The target is a ChrR-like cupin domain-containing protein.

Target sequence: MERIFRAYEELEFAPLAEGSPVQASLLWGNPETGPAAVFVKFPEGFVEPFHSHSSTYHAVVIRGSFSSKTPDDESSGHDVYGPGSTIVQPGGQIHAELNASDGEAVALVVFDGPVDFVPAD

Starting nanobody, numbered sequentially along the chain: EVQLVESGGGLVQPGGSLTLSCAASGFTSSFAQDAWYRQAPGKKRELVAAISRAGITLYMDSVKGRFTISRDNAKNSVYLQMNSLRAEDTAVYYCARLSVIGGYYPSWGQGTLVTVSS

This is the structural model for those sequences.
Amino acid sequence: MERIFRAYEELEFAPLAEGSPVQASLLWGNPETGPAAVFVKFPEGFVEPFHSHSSTYHAVVIRGSFSSKTPDDESSGHDVYGPGSTIVQPGGQIHAELNASDGEAVALVVFDGPVDFVPAD
Amino acid sequence: EVQLVESGGGLVQPGGSLTLSCAASGFTSSFAQDAWYRQAPGKKRELVAAISRAGITLYMDSVKGRFTISRDNAKNSVYLQMNSLRAEDTAVYYCARLSVIGGYYPSWGQGTLVTVSS
């Protein structure tokens, strides 16, 4: 592994698929096998469907703000977390994050294993 | 652009077996996951099985032990082996590819009909 420096402005964000509202920049690792670190960019108004991942992730808000909902707590989703806020999201736990800011929001997300998506309706 | 084409559906008796195939083109990504959904008349489309790029699988409870999802990365293809079929498995089956972050589905296939009937 080589020593690498990149300014935030030099990072390449790309849609995760053609037409995807969510963009990402892979920072290190491999999302197929894990671990992987990714900057994830949500456009204004984006809300995830409820889901879980098999792997735990740790995240830090970089720009904008986020809220998080869980299906067991109907009052969830009201607290707003700005830059520097941290999240530990256990594998197997159902959640949905949303962009709570005017404009785009960015988080660093570090998965400790392979990245998958387990829909929870 | 992603294109997904399902095949292998048909009429089968209870207890029978079918293999569904999904040929994909275009979209290949480390962030992609493949899935089979089904929709019976008058019901919502539901997840049947999913497989990640790492081979992590999940199944709805009613198909566990009877259905097996697999993929062939070299052929960019996804399969659903359906065994011990039951009348309640009758549905149109859809192949889907989604991003593992945000849950975005860039494309759905046209579907293949599976009918389980005496």

All structures and binding outcomes described here are computational predictions, and none has been measured.

## Design 1: P106V

Pro106, in the binder's CDR3, grazes target Ala17 and Glu18. With valine in its place, predicted affinity increases, and this design becomes the running best. Val106 makes the same marginal contacts, so they do not explain the gain.

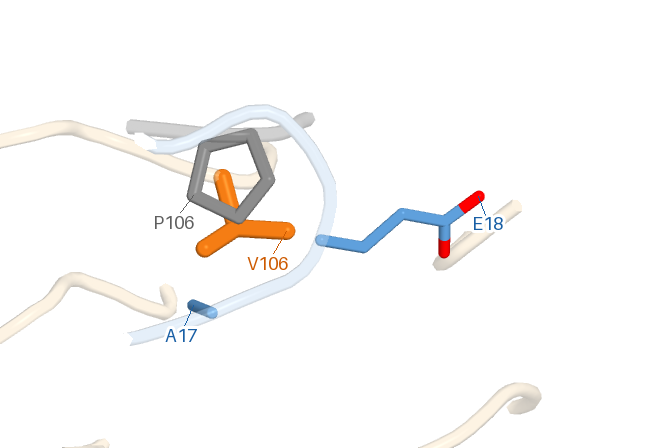
P106V beside target Ala17 and Glu18, with the old side chain gray, the new one orange and target residues blue. Throughout, dashed lines are the polar contacts of just the one model drawn; the text counts only contacts that most of the models share.

## Design 2: S99T

CDR3 Ser99 lightly touches target Leu16 and Phe117. Threonine adds only a methyl group, yet predicted affinity decreases sharply from the running best. No reliable bound structure emerges; there may be little room for a larger side chain.

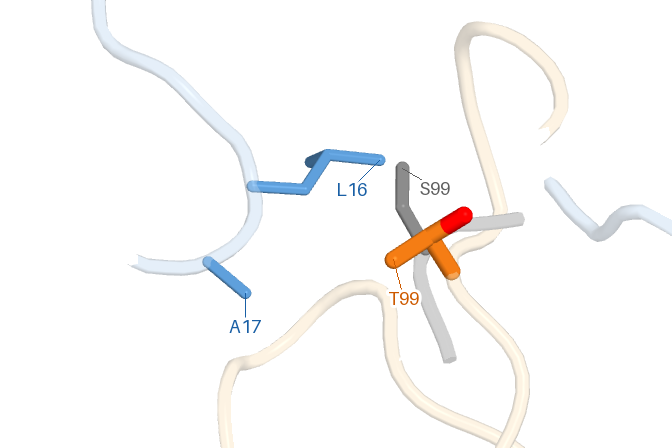
S99T near target Leu16 and Ala17.

## Design 3: I101N

Asparagine replaces CDR3 Ile101, which rests against target Leu16, Val40 and Phe111. Predicted affinity decreases greatly, and the binder cannot be placed with confidence. An amide would probably shed water on this nonpolar patch without gaining hydrogen bonds in return.

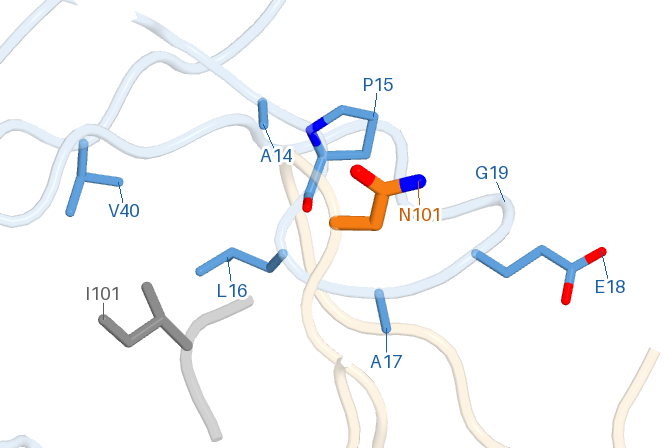
I101N overlaid on the earlier pose, near target Leu16, Ala17 and Val40.

## Design 4: S30P

Ser30 of CDR1, lying against target Glu32, becomes proline. The result is a large decrease in predicted affinity, with no dependable model of the complex. Proline removes a backbone NH and restricts rotation, which may distort the loop.

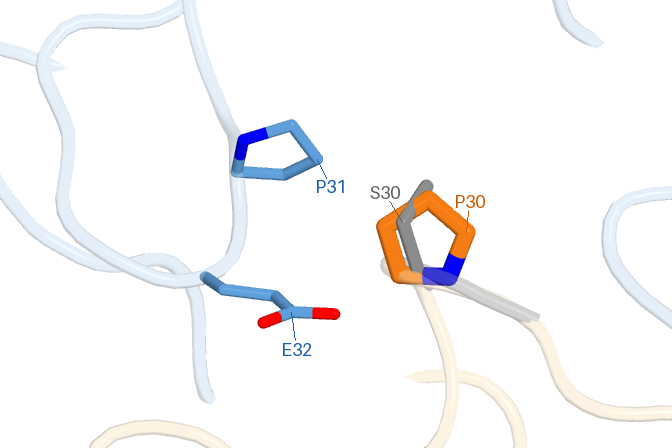
S30P beside target Pro31 and Glu32.

## Design 5: V100T and I101L

Two CDR3 neighbors change together: Val100, which contacts target Val115 and Asp116, and Ile101, which meets target Leu16, Val40 and Phe111. Predicted affinity decreases steeply.

Thr100 keeps valine's partners, while Leu101 trades target Val40 for Val115. Elsewhere, binder Ser30 gains a hydrogen bond to target Glu32, and binder Ser99 settles against target Leu16. Partly burying threonine's hydroxyl could be costly, but this design cannot separate the two mutations.

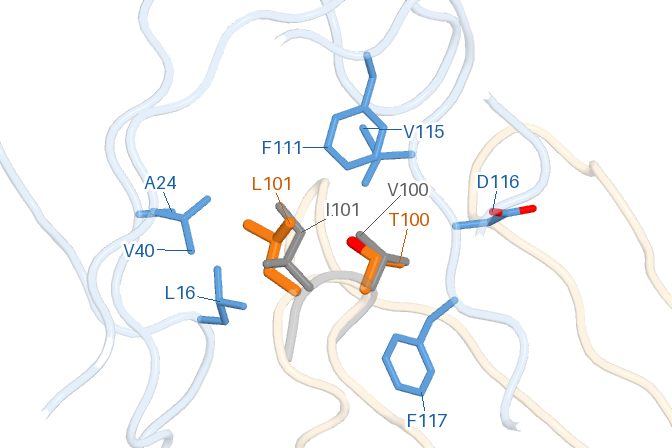
V100T and I101L among target Leu16, Val40, Phe111, Val115 and Asp116.

## Design 6: R53S

Arg53 of CDR2 lies along target Glu32 and forms a salt bridge with it. When serine takes over, predicted affinity decreases markedly. The bound arrangement is uncertain, but a short, neutral side chain cannot preserve the ion pair, a likely cause of the loss.

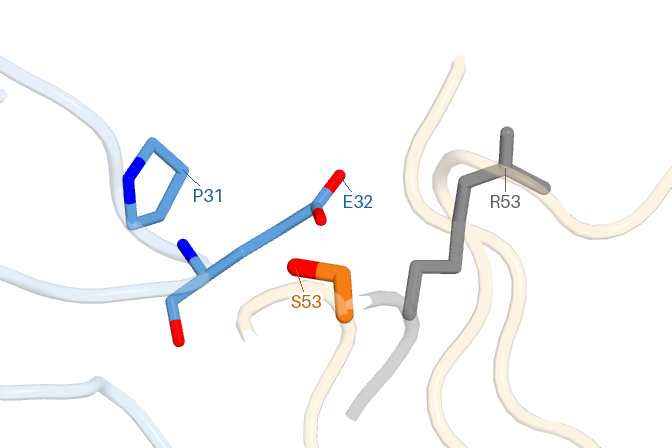
R53S overlaid on the earlier pose, beside target Pro31 and Glu32.

## Design 7: Y104H

Histidine replaces CDR3 Tyr104, which covers Gly19, Ser20 and Pro21 in a target loop. A large decrease in predicted affinity follows. His104 retains only the proline contact, and a new hydrogen bond from binder Ser30 to target Glu32 does not compensate. The smaller, more polar ring seems to cover the loop less well.

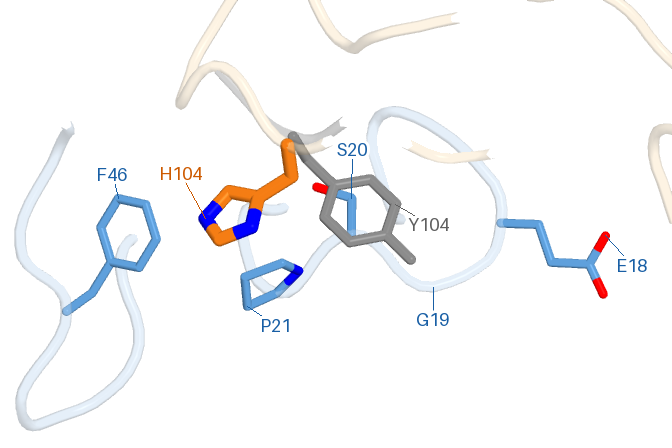
Y104H with target Gly19, Ser20, Pro21 and Phe46.

## Design 8: R53D

This mutation reverses the charge of binder Arg53, the salt-bridge partner of target Glu32. Predicted affinity decreases sharply, and no convincing complex is found. Aspartate presumably forfeits the attraction, as serine would, and may also repel the glutamate.

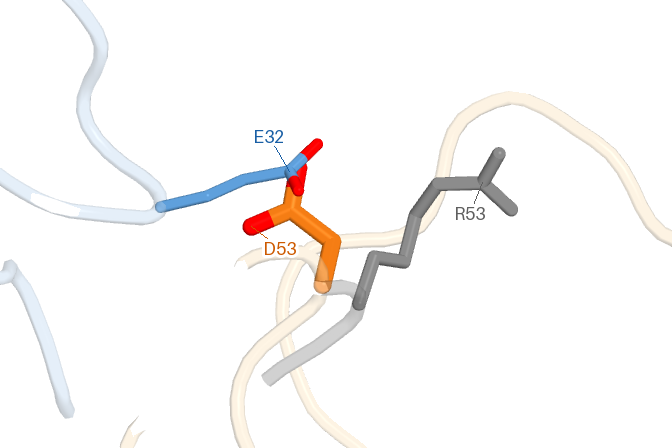
R53D overlaid on the earlier pose, next to target Glu32.

## Design 9: A54Q and S99D

CDR2 Ala54 sits against target Glu32, while CDR3 Ser99 brushes target Leu16 and Phe117. With glutamine and aspartate in their respective places, predicted affinity decreases greatly and the binder's position is unresolved. Crowding at 54 or a charge near nonpolar groups at 99 could each be responsible.

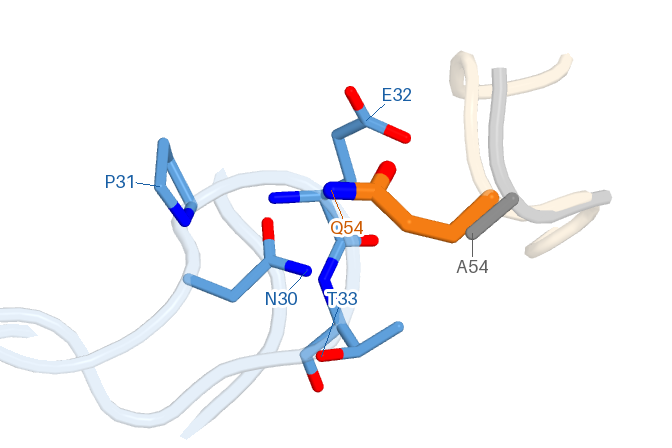
A54Q overlaid on the earlier pose, near target Pro31, Glu32 and Thr33.

## Design 10: F31M

Phe31 of CDR1, nestled against target Leu16, Pro31 and Val38, becomes methionine. The decrease in predicted affinity is large, and no trustworthy pose remains. Methionine is also nonpolar, which suggests that this surface favors the breadth and rigidity of a ring.

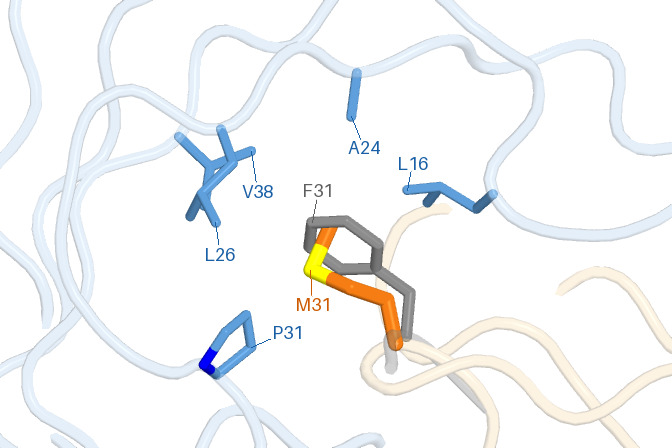
F31M among target Leu16, Pro31 and Val38.

## Design 11: R53N and A54Y

Binder Arg53 and Ala54 both touch target Glu32, the arginine also pairing with its charge. Changing them to asparagine and tyrosine decreases predicted affinity steeply. New contacts cannot be assigned reliably. Loss of the salt bridge would fit all three replacements of Arg53, although tyrosine's bulk may contribute.

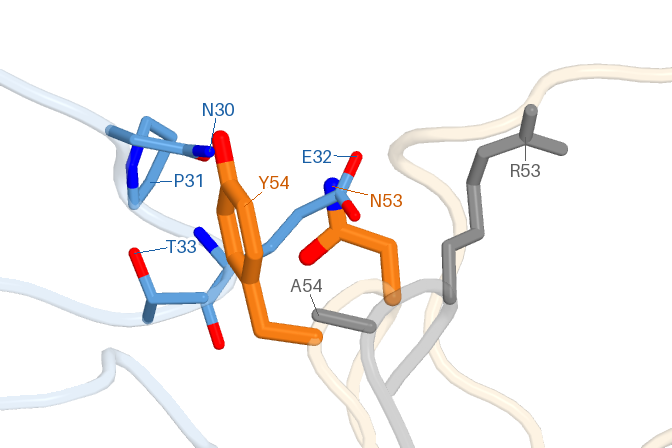
R53N and A54Y overlaid on the earlier pose, near target Pro31, Glu32 and Thr33.

## Design 12: Q33I

CDR1 Gln33 contacts target Asp116 and hydrogen-bonds to the backbone of target Phe117. With isoleucine here, predicted affinity decreases strongly, leaving the complex poorly defined. A hydrocarbon side chain cannot make that bond, which may help hold the binder in register.

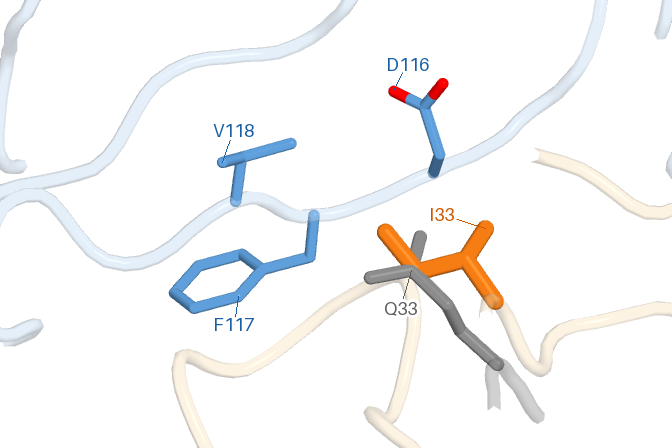
Q33I beside target Asp116, Phe117 and Val118.

## Design 13: I101M

Methionine replaces binder Ile101 on the patch formed by target Leu16, Val40 and Phe111. Predicted affinity decreases by a wide margin, with no clear binding geometry. Nonpolar character alone seems insufficient: a flexible, unbranched chain may fit less snugly and cost more to immobilize.

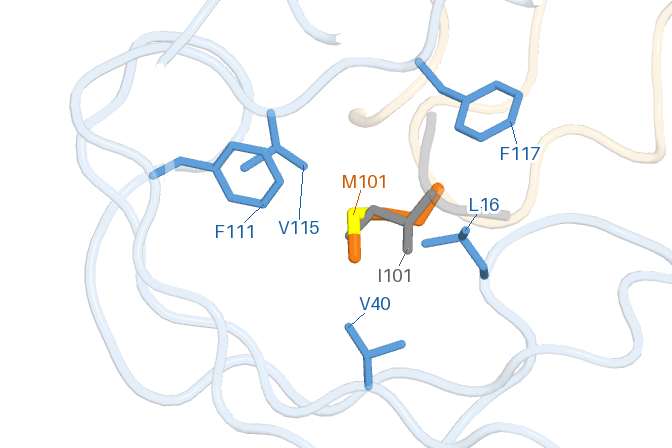
I101M among target Leu16, Val40, Phe111 and Val115.

## Design 14: Y104T

Binder Tyr104, spread over target Gly19, Ser20 and Pro21, becomes threonine. Predicted affinity decreases, though less than with histidine. Thr104 gives up those contacts and meets target Phe46 instead, which may partly offset the loss.

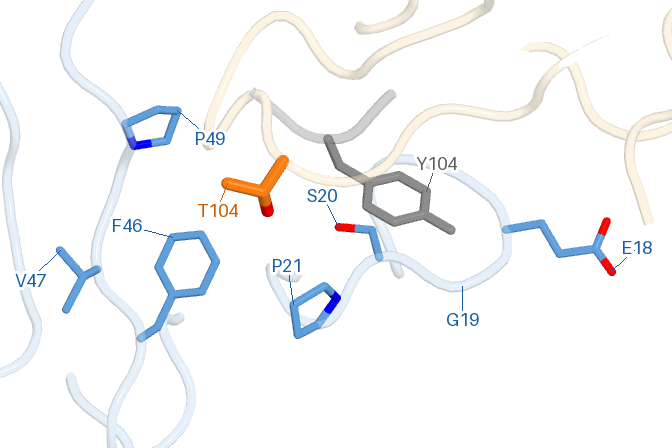
Y104T with target Gly19, Ser20, Pro21 and Phe46.

## Design 15: Q33R and Y105W

Arginine replaces binder Gln33, which touches target Asp116 and bonds to the Phe117 backbone. Tryptophan replaces CDR3 Tyr105, which only skims target Phe117 and Pro119. Together they decrease predicted affinity greatly, and the binder has no well-supported placement. Disrupting the glutamine's hydrogen bond would agree with Q33I, but either larger side chain could also clash.

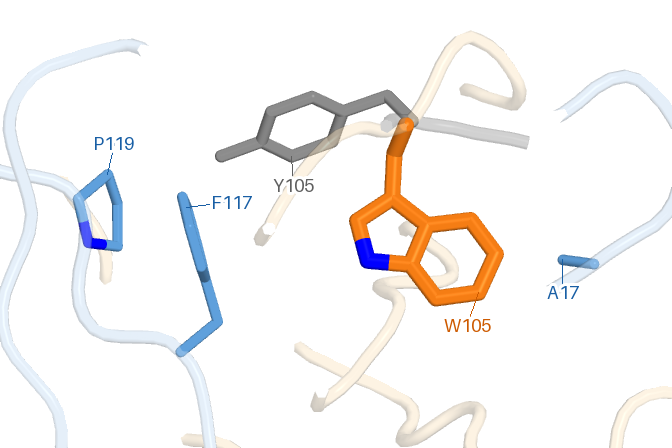
Y105W overlaid on the earlier pose, near target Ala17, Phe117 and Pro119.

## Design 16: S52N and I101L

CDR2 Ser52, which scarcely reaches target Glu32, becomes asparagine. Binder Ile101, against target Leu16, Val40 and Phe111, becomes leucine. Predicted affinity increases, and both mutations join P106V in the running best.

Asn52 now rests against target Glu32 and hydrogen-bonds to its backbone, while Leu101 contacts target Leu16, Phe111 and Val115. The added bond is a plausible source of the gain, though neither mutation is tested alone. Leucine has the same partners in design 5, suggesting that the loss there comes from V100T or from that particular pairing.

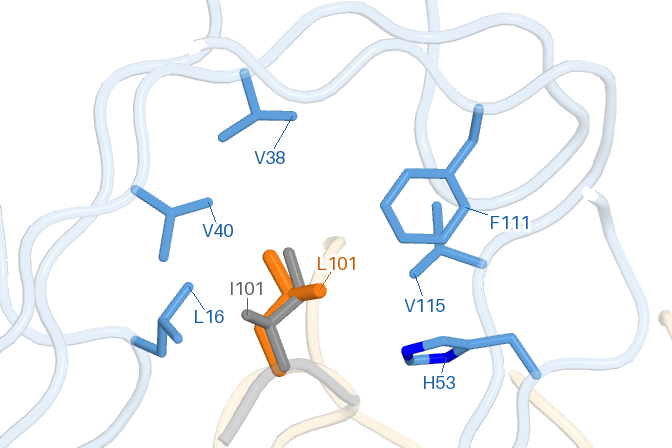
I101L among target Leu16, Val40, Phe111 and Val115.

## Design 17: L58I

Leu58 of CDR2 leans on target Asp116 and Val118. Switching to isoleucine leaves predicted affinity essentially unchanged, and the running best keeps leucine. Ile58 has the same partners, so the position of the branch appears to matter little here.

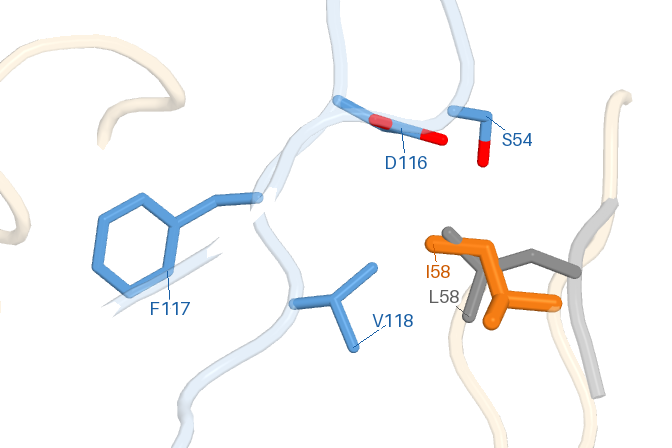
L58I beside target Asp116, Phe117 and Val118.

## Design 18: F27N and G103N

Two binder residues with faint contacts become asparagine: CDR1 Phe27, near target Leu16 and Ala17, and CDR3 Gly103, near target Pro49 and Phe117. Predicted affinity decreases sharply, and no credible pose is obtained. Such light contacts do not explain the loss. The ring might support CDR1, or glycine might permit a tight CDR3 turn, but the effects cannot be separated.

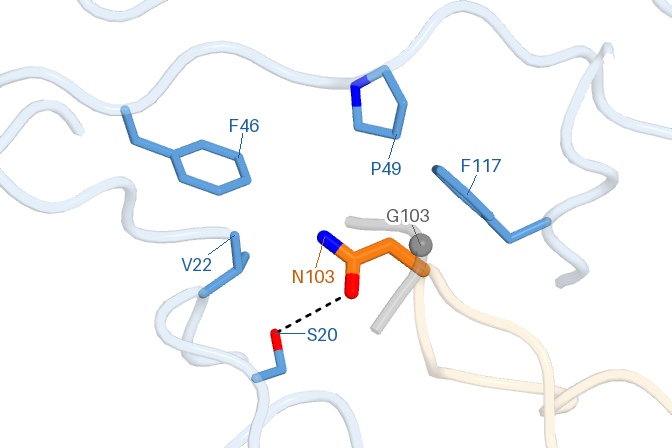
G103N near target Phe46, Pro49 and Phe117.

## The resulting design

The best design overall is design 16, carrying S52N, I101L and P106V. Its predicted affinity is far higher than that of the starting nanobody, and its interface is modelled with moderate confidence.

Final sequence: EVQLVESGGGLVQPGGSLTLSCAASGFTSSFAQDAWYRQAPGKKRELVAAINRAGITLYMDSVKGRFTISRDNAKNSVYLQMNSLRAEDTAVYYCARLSVLGGYYVSWGQGTLVTVSS

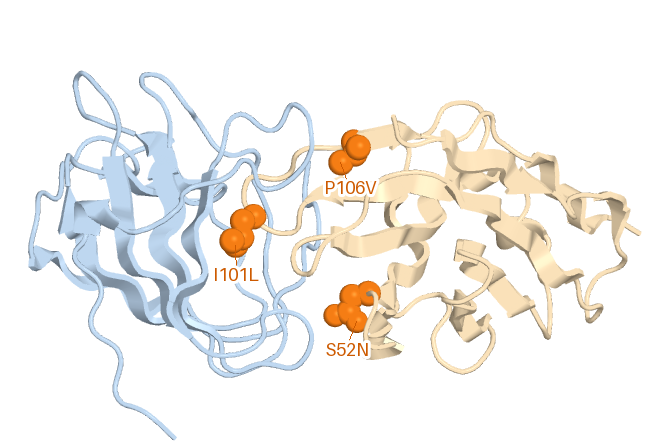
The final complex, with the target pale blue, the binder pale orange and the side chains changed by S52N, I101L and P106V as orange spheres.

## What the target wants from a binder

The predictions favor closely fitted nonpolar side chains around target Leu16: an aromatic ring at binder position 31 and a branched aliphatic residue, leucine or isoleucine, at 101. Tyrosine at binder position 104 suits the target's Gly19 to Pro21 loop better than histidine or threonine.

At target Glu32, they favor binder Arg53 for the salt bridge, and the best design adds Asn52 for a backbone hydrogen bond. Along target Val115 to Val118, the preferred binder residues are Gln33 for another backbone bond, Val100, and either leucine or isoleucine at 58. Valine is favored over proline at binder position 106, for reasons the contacts leave open.

The changes to avoid, by these predictions, are removing the binder's positive charge at 53, replacing Gln33, putting proline at 30 or a polar amide at 101, and treating methionine as a general substitute for shaped nonpolar residues. Lightly touching binder positions also call for care: Ser99 is best kept small, and Phe27 and Gly103 are safer retained.